# Mutational analysis of a minibinder against a Saitoella complicata thioesterase domain

The target is a thioesterase domain-containing protein from Saitoella complicata.

Target sequence: MSDSSPKSSDADKIAYLTSILTSPLMSSGHQKHLLRTLKAVSVDDDWNIVLEMEVDDELCNPMGNLHGGAMALIVDVCTSFSGMGRGIGIAVSRNLSVSYLRPAPSGCKIQIETEVVSISKRMTLYRCTIRDAETKKIIAIGEHDKAILGGSHKL

Starting minibinder sequence: GMEQVKEFRIPEKDYPDKSLAELVKIANKKAEKVAKEYEKKGYKVFWFPLLKKKGILVQVYASK

Predicted complex (target, then binder):
Amino acid sequence: MSDSSPKSSDADKIAYLTSILTSPLMSSGHQKHLLRTLKAVSVDDDWNIVLEMEVDDELCNPMGNLHGGAMALIVDVCTSFSGMGRGIGIAVSRNLSVSYLRPAPSGCKIQIETEVVSISKRMTLYRCTIRDAETKKIIAIGEHDKAILGGSHKL
Amino acid sequence: GMEQVKEFRIPEKDYPDKSLAELVKIANKKAEKVAKEYEKKGYKVFWFPLLKKKGILVQVYASK
Repeated sequence: MSDSSPKSSDADKIAYLTSILTSPLMSSGHQKHLLRTLKAVSVDDDWNIVLEMEVDDELCNPMGNLHGGAMALIVDVCTSFSGMGRGIGIAVSRNLSVSYLRPAPSGCKIQIETEVVSISKRMTLYRCTIRDAETKKIIAIGEHDKAILGGSHKL
Repeated sequence: GMEQVKEFRIPEKDYPDKSLAELVKIANKKAEKVAKEYEKKGYKVFWFPLLKKKGILVQVYASK
């Protein structure tokens, strides 16, 4: 547990995440557009984060439910925010896994809950749960294993 | 390929009355100046404003 982060209230942590969401880190490729309604809702002392977003038609398969690939992108992106809050810089995915449990229809709001499982010198591991924001039922569960490219640089 | 081309800090102690959000704005502004230098040379640039013990560590990356 880091006691060394800048003085920060929950509001300050949300402001930091908001700055990341609007930064060049989000602007590459199509992910900025696809995740444009993504916003931070809460952050705890361990940088476990709750975000939320809207499921719109662009994210859905022909049946009108959130694409599994979009859920994988959500897991990838959102767990990486927890890493940044913990001071982890550039990292690459080594493993990304998602278990799909329930459909998420177009028009629903989802909550994305991240958890920092472990941080070591070279590797980070996160979990993620996607829920229907209204019913709280689990839509998907993910794990994300990232290798830190900055190597031995300070954590 | 992609390389870390610059690293600098925004120490909390230099800005005692600034919020975290304000420190990040300062970090981004300084990083943008570095980024413009490398963009003139044809690089694509991005950076990380990382939370550290007593401030923000900014790491700037560039690739061709």

All structures described here are computational predictions, and each mutation's effect is calculated at the modelled interface rather than measured.

1. The mutant Glu3Lys + Gln4Met + Ala21Gly + Phe48Leu is predicted to bind more tightly than the starting design and becomes the running best. The pose shifts, and Gly21, in the binder's helix, forms a backbone hydrogen bond to target Ser19, where alanine only grazed target Ala15. On the second strand, Leu48 keeps target Ile90 but exchanges Leu25 and Met84 for Gly89. Binder Leu20 gains a backbone hydrogen bond to target Asp12, while Lys3 and Met4 make no lasting contact. The mutant cannot show which mutation is responsible.

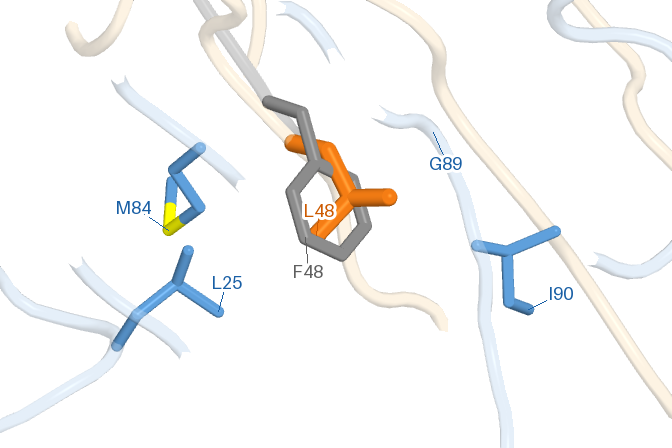
Phe48Leu with target Leu25, Met84, Gly89 and Ile90; close-ups show the old side chain in gray, the new one in orange and target residues in blue. Each close-up shows one of several predicted models, with close polar atoms joined by dashes; the text goes by what most predictions agree on, which may be fewer bonds.

2. Ser19Lys is predicted to weaken binding and is discarded. This binder loop residue brushes target Asp12 and Ala15 as serine, and only Asp12 as lysine, forming no salt bridge. Neighbouring Leu20 loses its backbone hydrogen bond to Asp12, which may account for the cost.

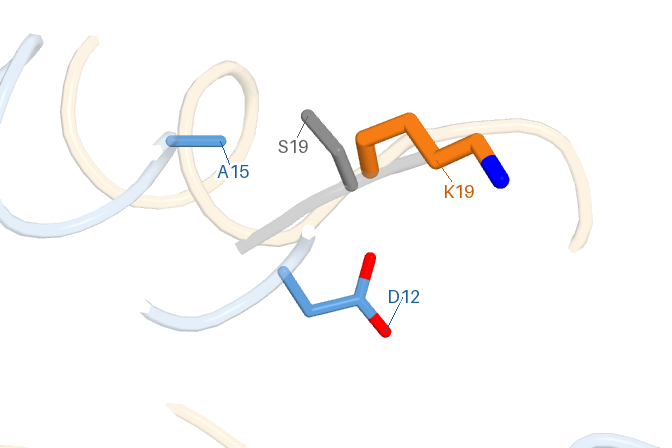
Ser19Lys with target Asp12 and Ala15.

3. Glu7Tyr + Val24Ile + Phe46Ala + Leu57Ile is strongly disfavored by the calculation and is dropped. No reliable pose emerges, so the new contacts are unknown. Binder positions 7 and 57 had no stable contact, whereas Val24 lay against target Tyr16 and Ser19, and Phe46 against target Ile90. Disturbing those two is a plausible but unisolated cause.

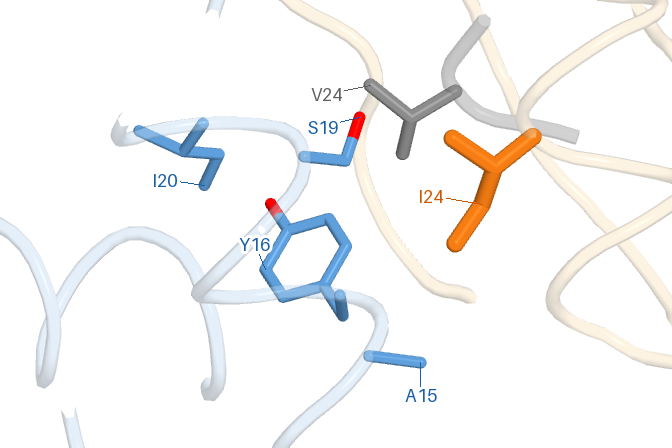
Val24Ile with target Ala15, Tyr16, Ser19 and Ile20.

4. Val24Lys alone is predicted to bind much more weakly, leaving the running best unchanged. Again the binder cannot be placed with confidence. A long, charged side chain probably fits poorly where the compact valine meets the target helix at Tyr16 and Ser19.

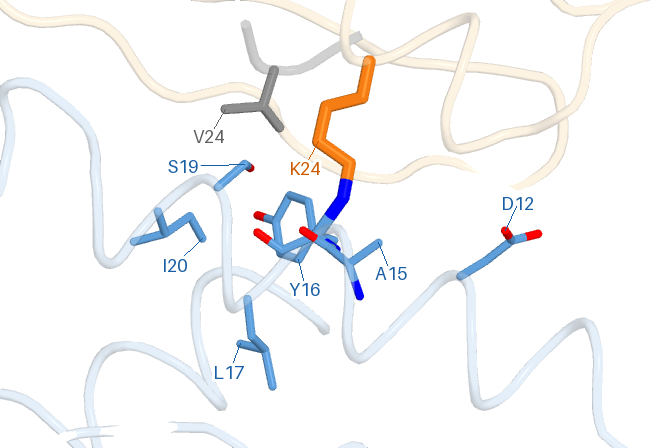
Val24Lys with target Asp12, Ala15, Tyr16, Leu17, Ser19 and Ile20.

5. Asn28Asp is predicted to strengthen binding greatly and is carried forward. Asparagine at this binder helix position only skims target Ser23 and Pro24, but aspartate hydrogen-bonds to Ser23. Binder Trp47 also comes to rest on target Leu25. The two side chains are nearly the same size, so the gain probably reflects the carboxylate being a better acceptor for the serine hydroxyl.

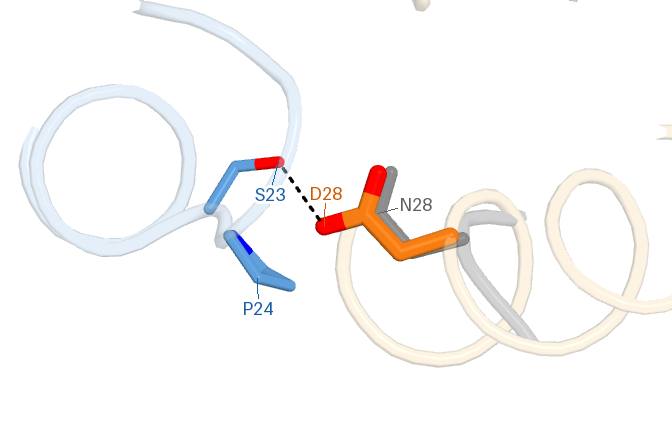
Asn28Asp with target Ser23 and Pro24.

6. Glu7Asp is computed to be roughly neutral and is not kept. In the running best, Glu7 on the first strand now hydrogen-bonds to target Ser152. The shorter aspartate loses this bond, and binder Trp47 leaves target Leu25, suggesting that neither contact is essential.

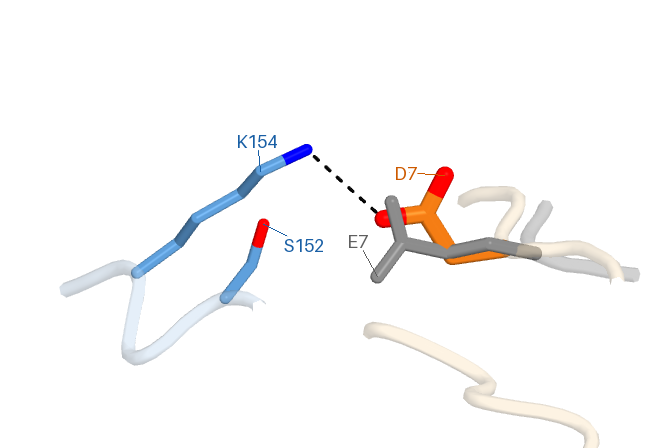
Glu7Asp with target Ser152 and Lys154.

7. The calculation strongly disfavors Leu20Lys + Glu22Asn + Asp28Gln + Phe46Trp, so the running best stands. Lys20 forms a salt bridge with target Asp12, Gln28 still hydrogen-bonds to target Ser23, and Trp46 stays on target Ile90. Asn22 gives up only a marginal contact with target Ser19. These contacts do not explain the result, although losing the charge at 28 or the hydrophobic leucine at 20 could contribute.

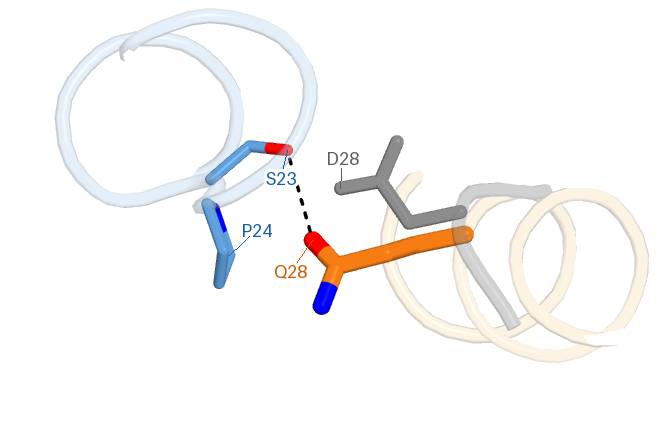
Asp28Gln with target Ser23 and Pro24.

8. Met2Ile + Gly21Lys + Val24Ile + Leu50Phe is computed to be highly unfavorable and is set aside. In a shifted pose, Ile2 loses target Ile90, Lys21 loses the bond to target Ser19, and Ile24 keeps Ser19 but leaves Tyr16 and Ile20. Phe50 remains on the target's Gly87–Gly89 loop, trading Met84 for His153. Binder Asp28 also loses its bond to target Ser23. Added bulk may unseat the helix, but no single mutation can be blamed.

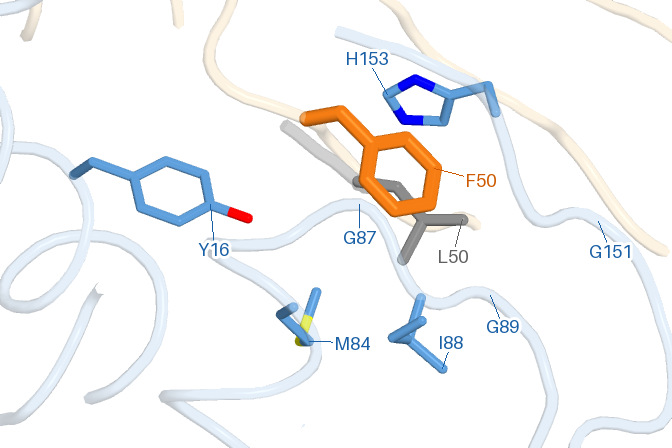
Leu50Phe with target Tyr16, Met84, Gly87, Ile88, Gly89, Gly151 and His153.

9. Pro49Gly is predicted to weaken binding sharply and is not retained. The backbone hydrogen bond from this second-strand position to target Tyr16 survives, but the ring's packing against target Ile20 and Met84 disappears. The pose moves, and binder Gly21 and Val24 lose target Ser19. Proline seems to supply both a nonpolar contact and a rigid backbone, and glycine offers neither.

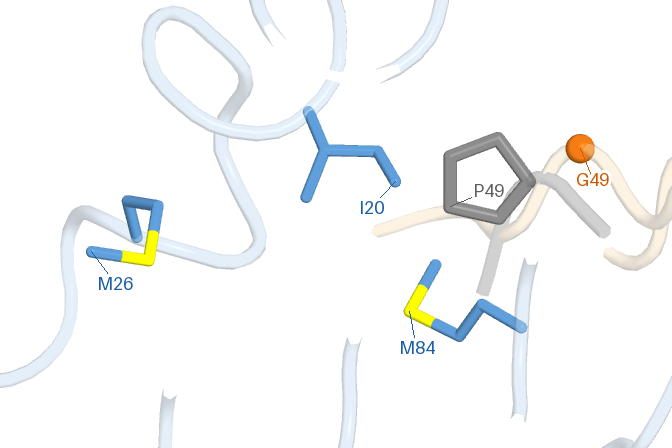
Pro49Gly with target Ile20, Met26 and Met84.

10. Leu51Val is favored by the calculation and becomes the running best. Both residues lie against target Tyr16, Trp47 and Gly85 and share a main-chain hydrogen bond with target Met84, so the contacts do not reveal the reason. The smaller, β-branched valine may better suit the strand conformation or the available space.

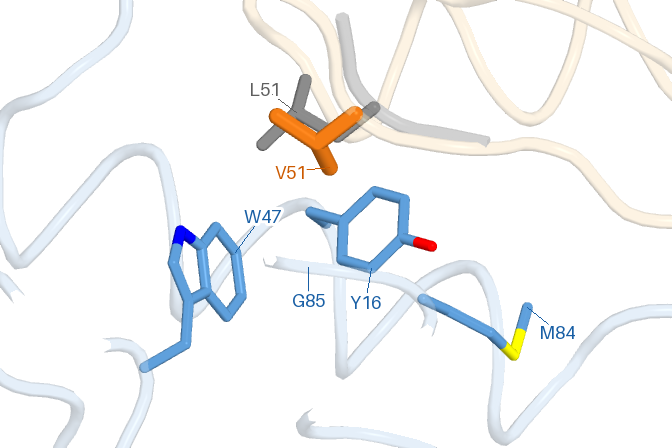
Leu51Val with target Tyr16, Trp47, Met84 and Gly85.

11. Gly21Ala + Asp28Asn + Leu48Phe + Val51Leu is predicted to bind far more weakly and is discarded. All four mutations restore starting residues. Ala21 rests on target Ala15 instead of bonding to Ser19, and Asn28 loses the bond to target Ser23. Phe48 returns to target Leu25 and Met84, while Leu51 loses target Gly85 and the main-chain bond to Met84. This agrees with the earlier gains without apportioning them.

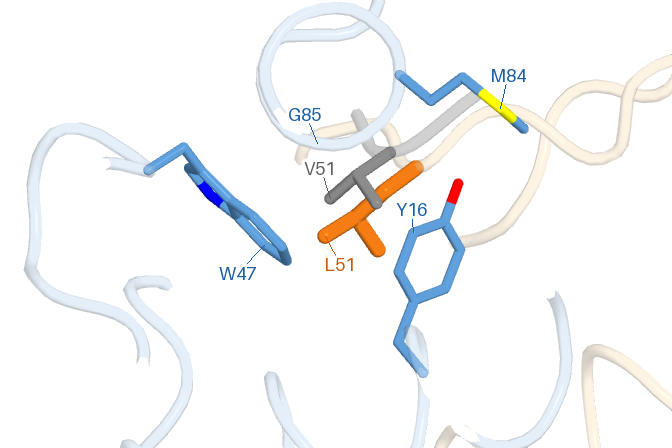
Val51Leu with target Tyr16, Trp47, Met84 and Gly85.

12. Glu12Met leaves predicted binding essentially unchanged, and the running best stays. Glutamate in this binder loop lies against target Lys7, whereas methionine finds no steady partner. That peripheral contact apparently contributes little.

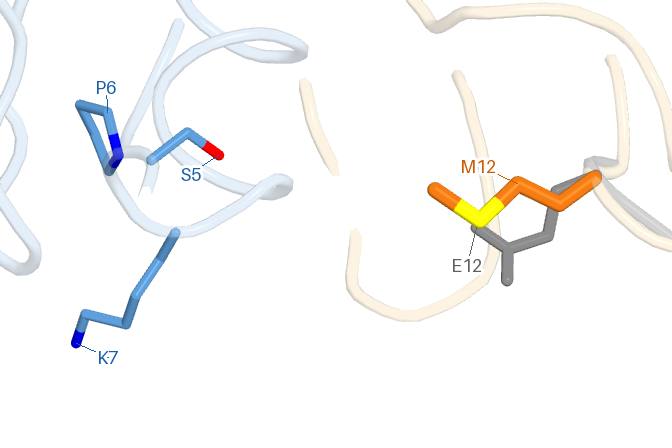
Glu12Met with target Ser5, Pro6 and Lys7.

13. Pro49Ile is computed to be very unfavorable and is not adopted. Isoleucine keeps the backbone bond to target Tyr16 and leans on that residue, but abandons the patch of target Ile20, Leu25 and Met84 that proline now covers. The pose shifts, drawing binder Leu20 away from target Asp12 and Tyr16. Since glycine also fares poorly, proline's particular shape appears to matter more than hydrophobicity alone.

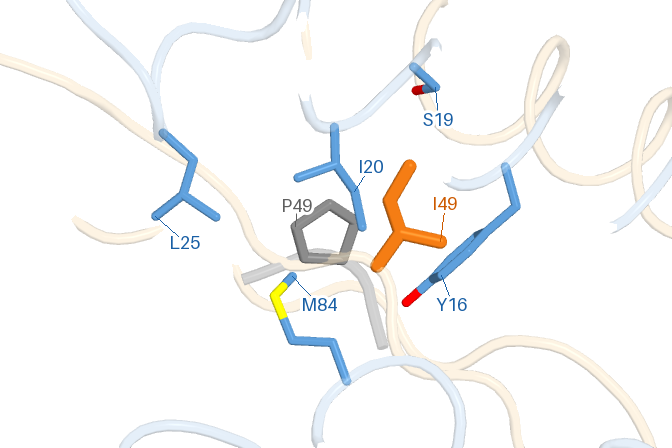
Pro49Ile with target Tyr16, Ser19, Ile20, Leu25 and Met84.

14. Gly21Ala by itself is predicted to weaken binding greatly, so glycine stays. The added methyl group meets target Ala15, and the backbone bond to target Ser19 is lost. Binder Leu20 also loses its bond to target Asp12, and Val24 leaves target Ser19 and Ile20. Even a methyl seems enough to hold the two helices apart, which fits the Lys21 mutant and suggests that glycine contributed to the first mutant's gain.

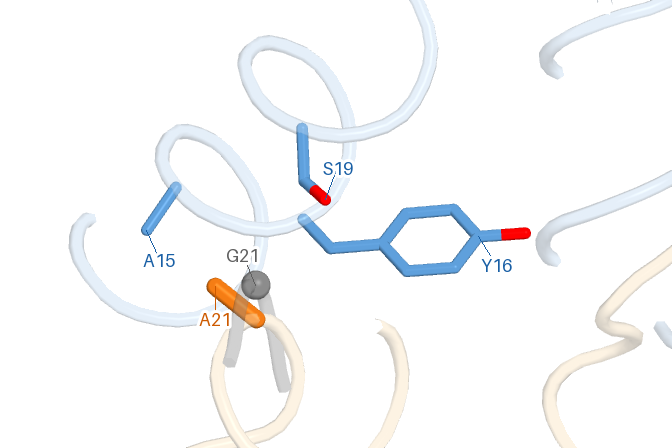
Gly21Ala with target Ala15, Tyr16 and Ser19.

15. Phe8Leu + Asp28Asn + Phe46Arg + Pro49Leu is heavily disfavored by the calculation and is dropped. Position 8 has no stable contact either way. Asn28 bonds to target Ser19 rather than Ser23, and Arg46 leaves target Ile90 to bond with the backbone of Pro24. Leu49 keeps the Tyr16 bond but loses target Ile20, Leu25 and Met84. The single mutants make positions 28 and 49 likely contributors, though their shares are unknown.

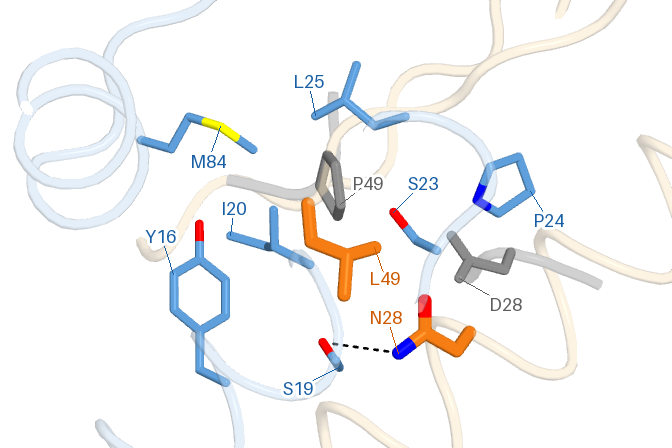
Pro49Leu and Asp28Asn with target Tyr16, Ser19, Ile20, Ser23, Pro24, Leu25 and Met84.

16. Leu20Phe is predicted to bind more weakly and is not kept. Phenylalanine still lies against target Asp12 and Tyr16, but loses target Lys7 and the backbone bond to Asp12. As the pose shifts, binder Gly21 and Val24 part from target Ser19. The larger ring probably prevents the start of the helix from seating closely.

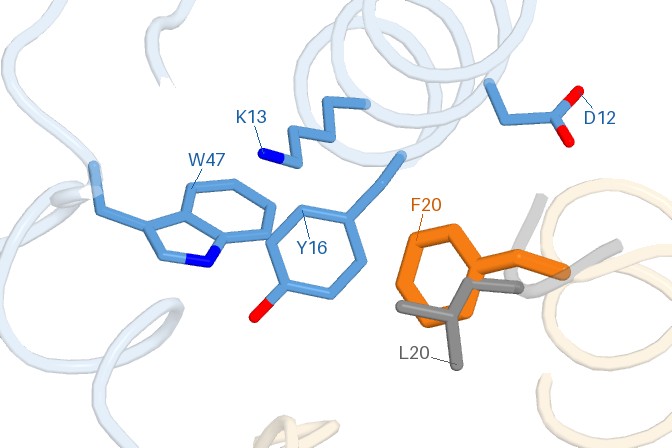
Leu20Phe with target Asp12, Lys13, Tyr16 and Trp47, the old binder superimposed on the new pose.

The best design overall is mutant 10, which carries Glu3Lys + Gln4Met + Ala21Gly + Asn28Asp + Phe48Leu + Leu51Val. It has a confidently modelled interface and is predicted to bind much more tightly than the starting design.

Final sequence: GMKMVKEFRIPEKDYPDKSLGELVKIADKKAEKVAKEYEKKGYKVFWLPLVKKKGILVQVYASK

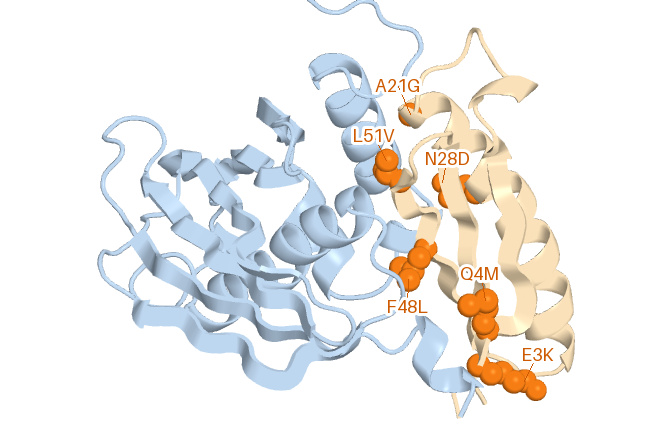
The final complex, with the target in pale blue, the binder in pale orange and side chains that differ from the start as orange spheres.

The predictions favor a binder whose helix sits close against target Asp12, Tyr16, Ser19 and Ile20. This calls for leucine at binder position 20, glycine at 21 and a compact hydrophobic residue such as valine at 24, with aspartate at 28 to hydrogen-bond to target Ser23. On the second strand, they favor proline at 49, over target Ile20, Leu25 and Met84, and valine at 51, against target Tyr16, Trp47 and Gly85. Binder Phe46, Leu48 and Leu50 add nonpolar cover for the target's Gly87–Ile90 loop, although none is tested alone. The mutations tried singly at peripheral positions 7 and 12 make little difference. The calculations argue against lysine at 19 or 24, phenylalanine at 20, any side chain at 21, a neutral amide at 28 and replacement of Pro49.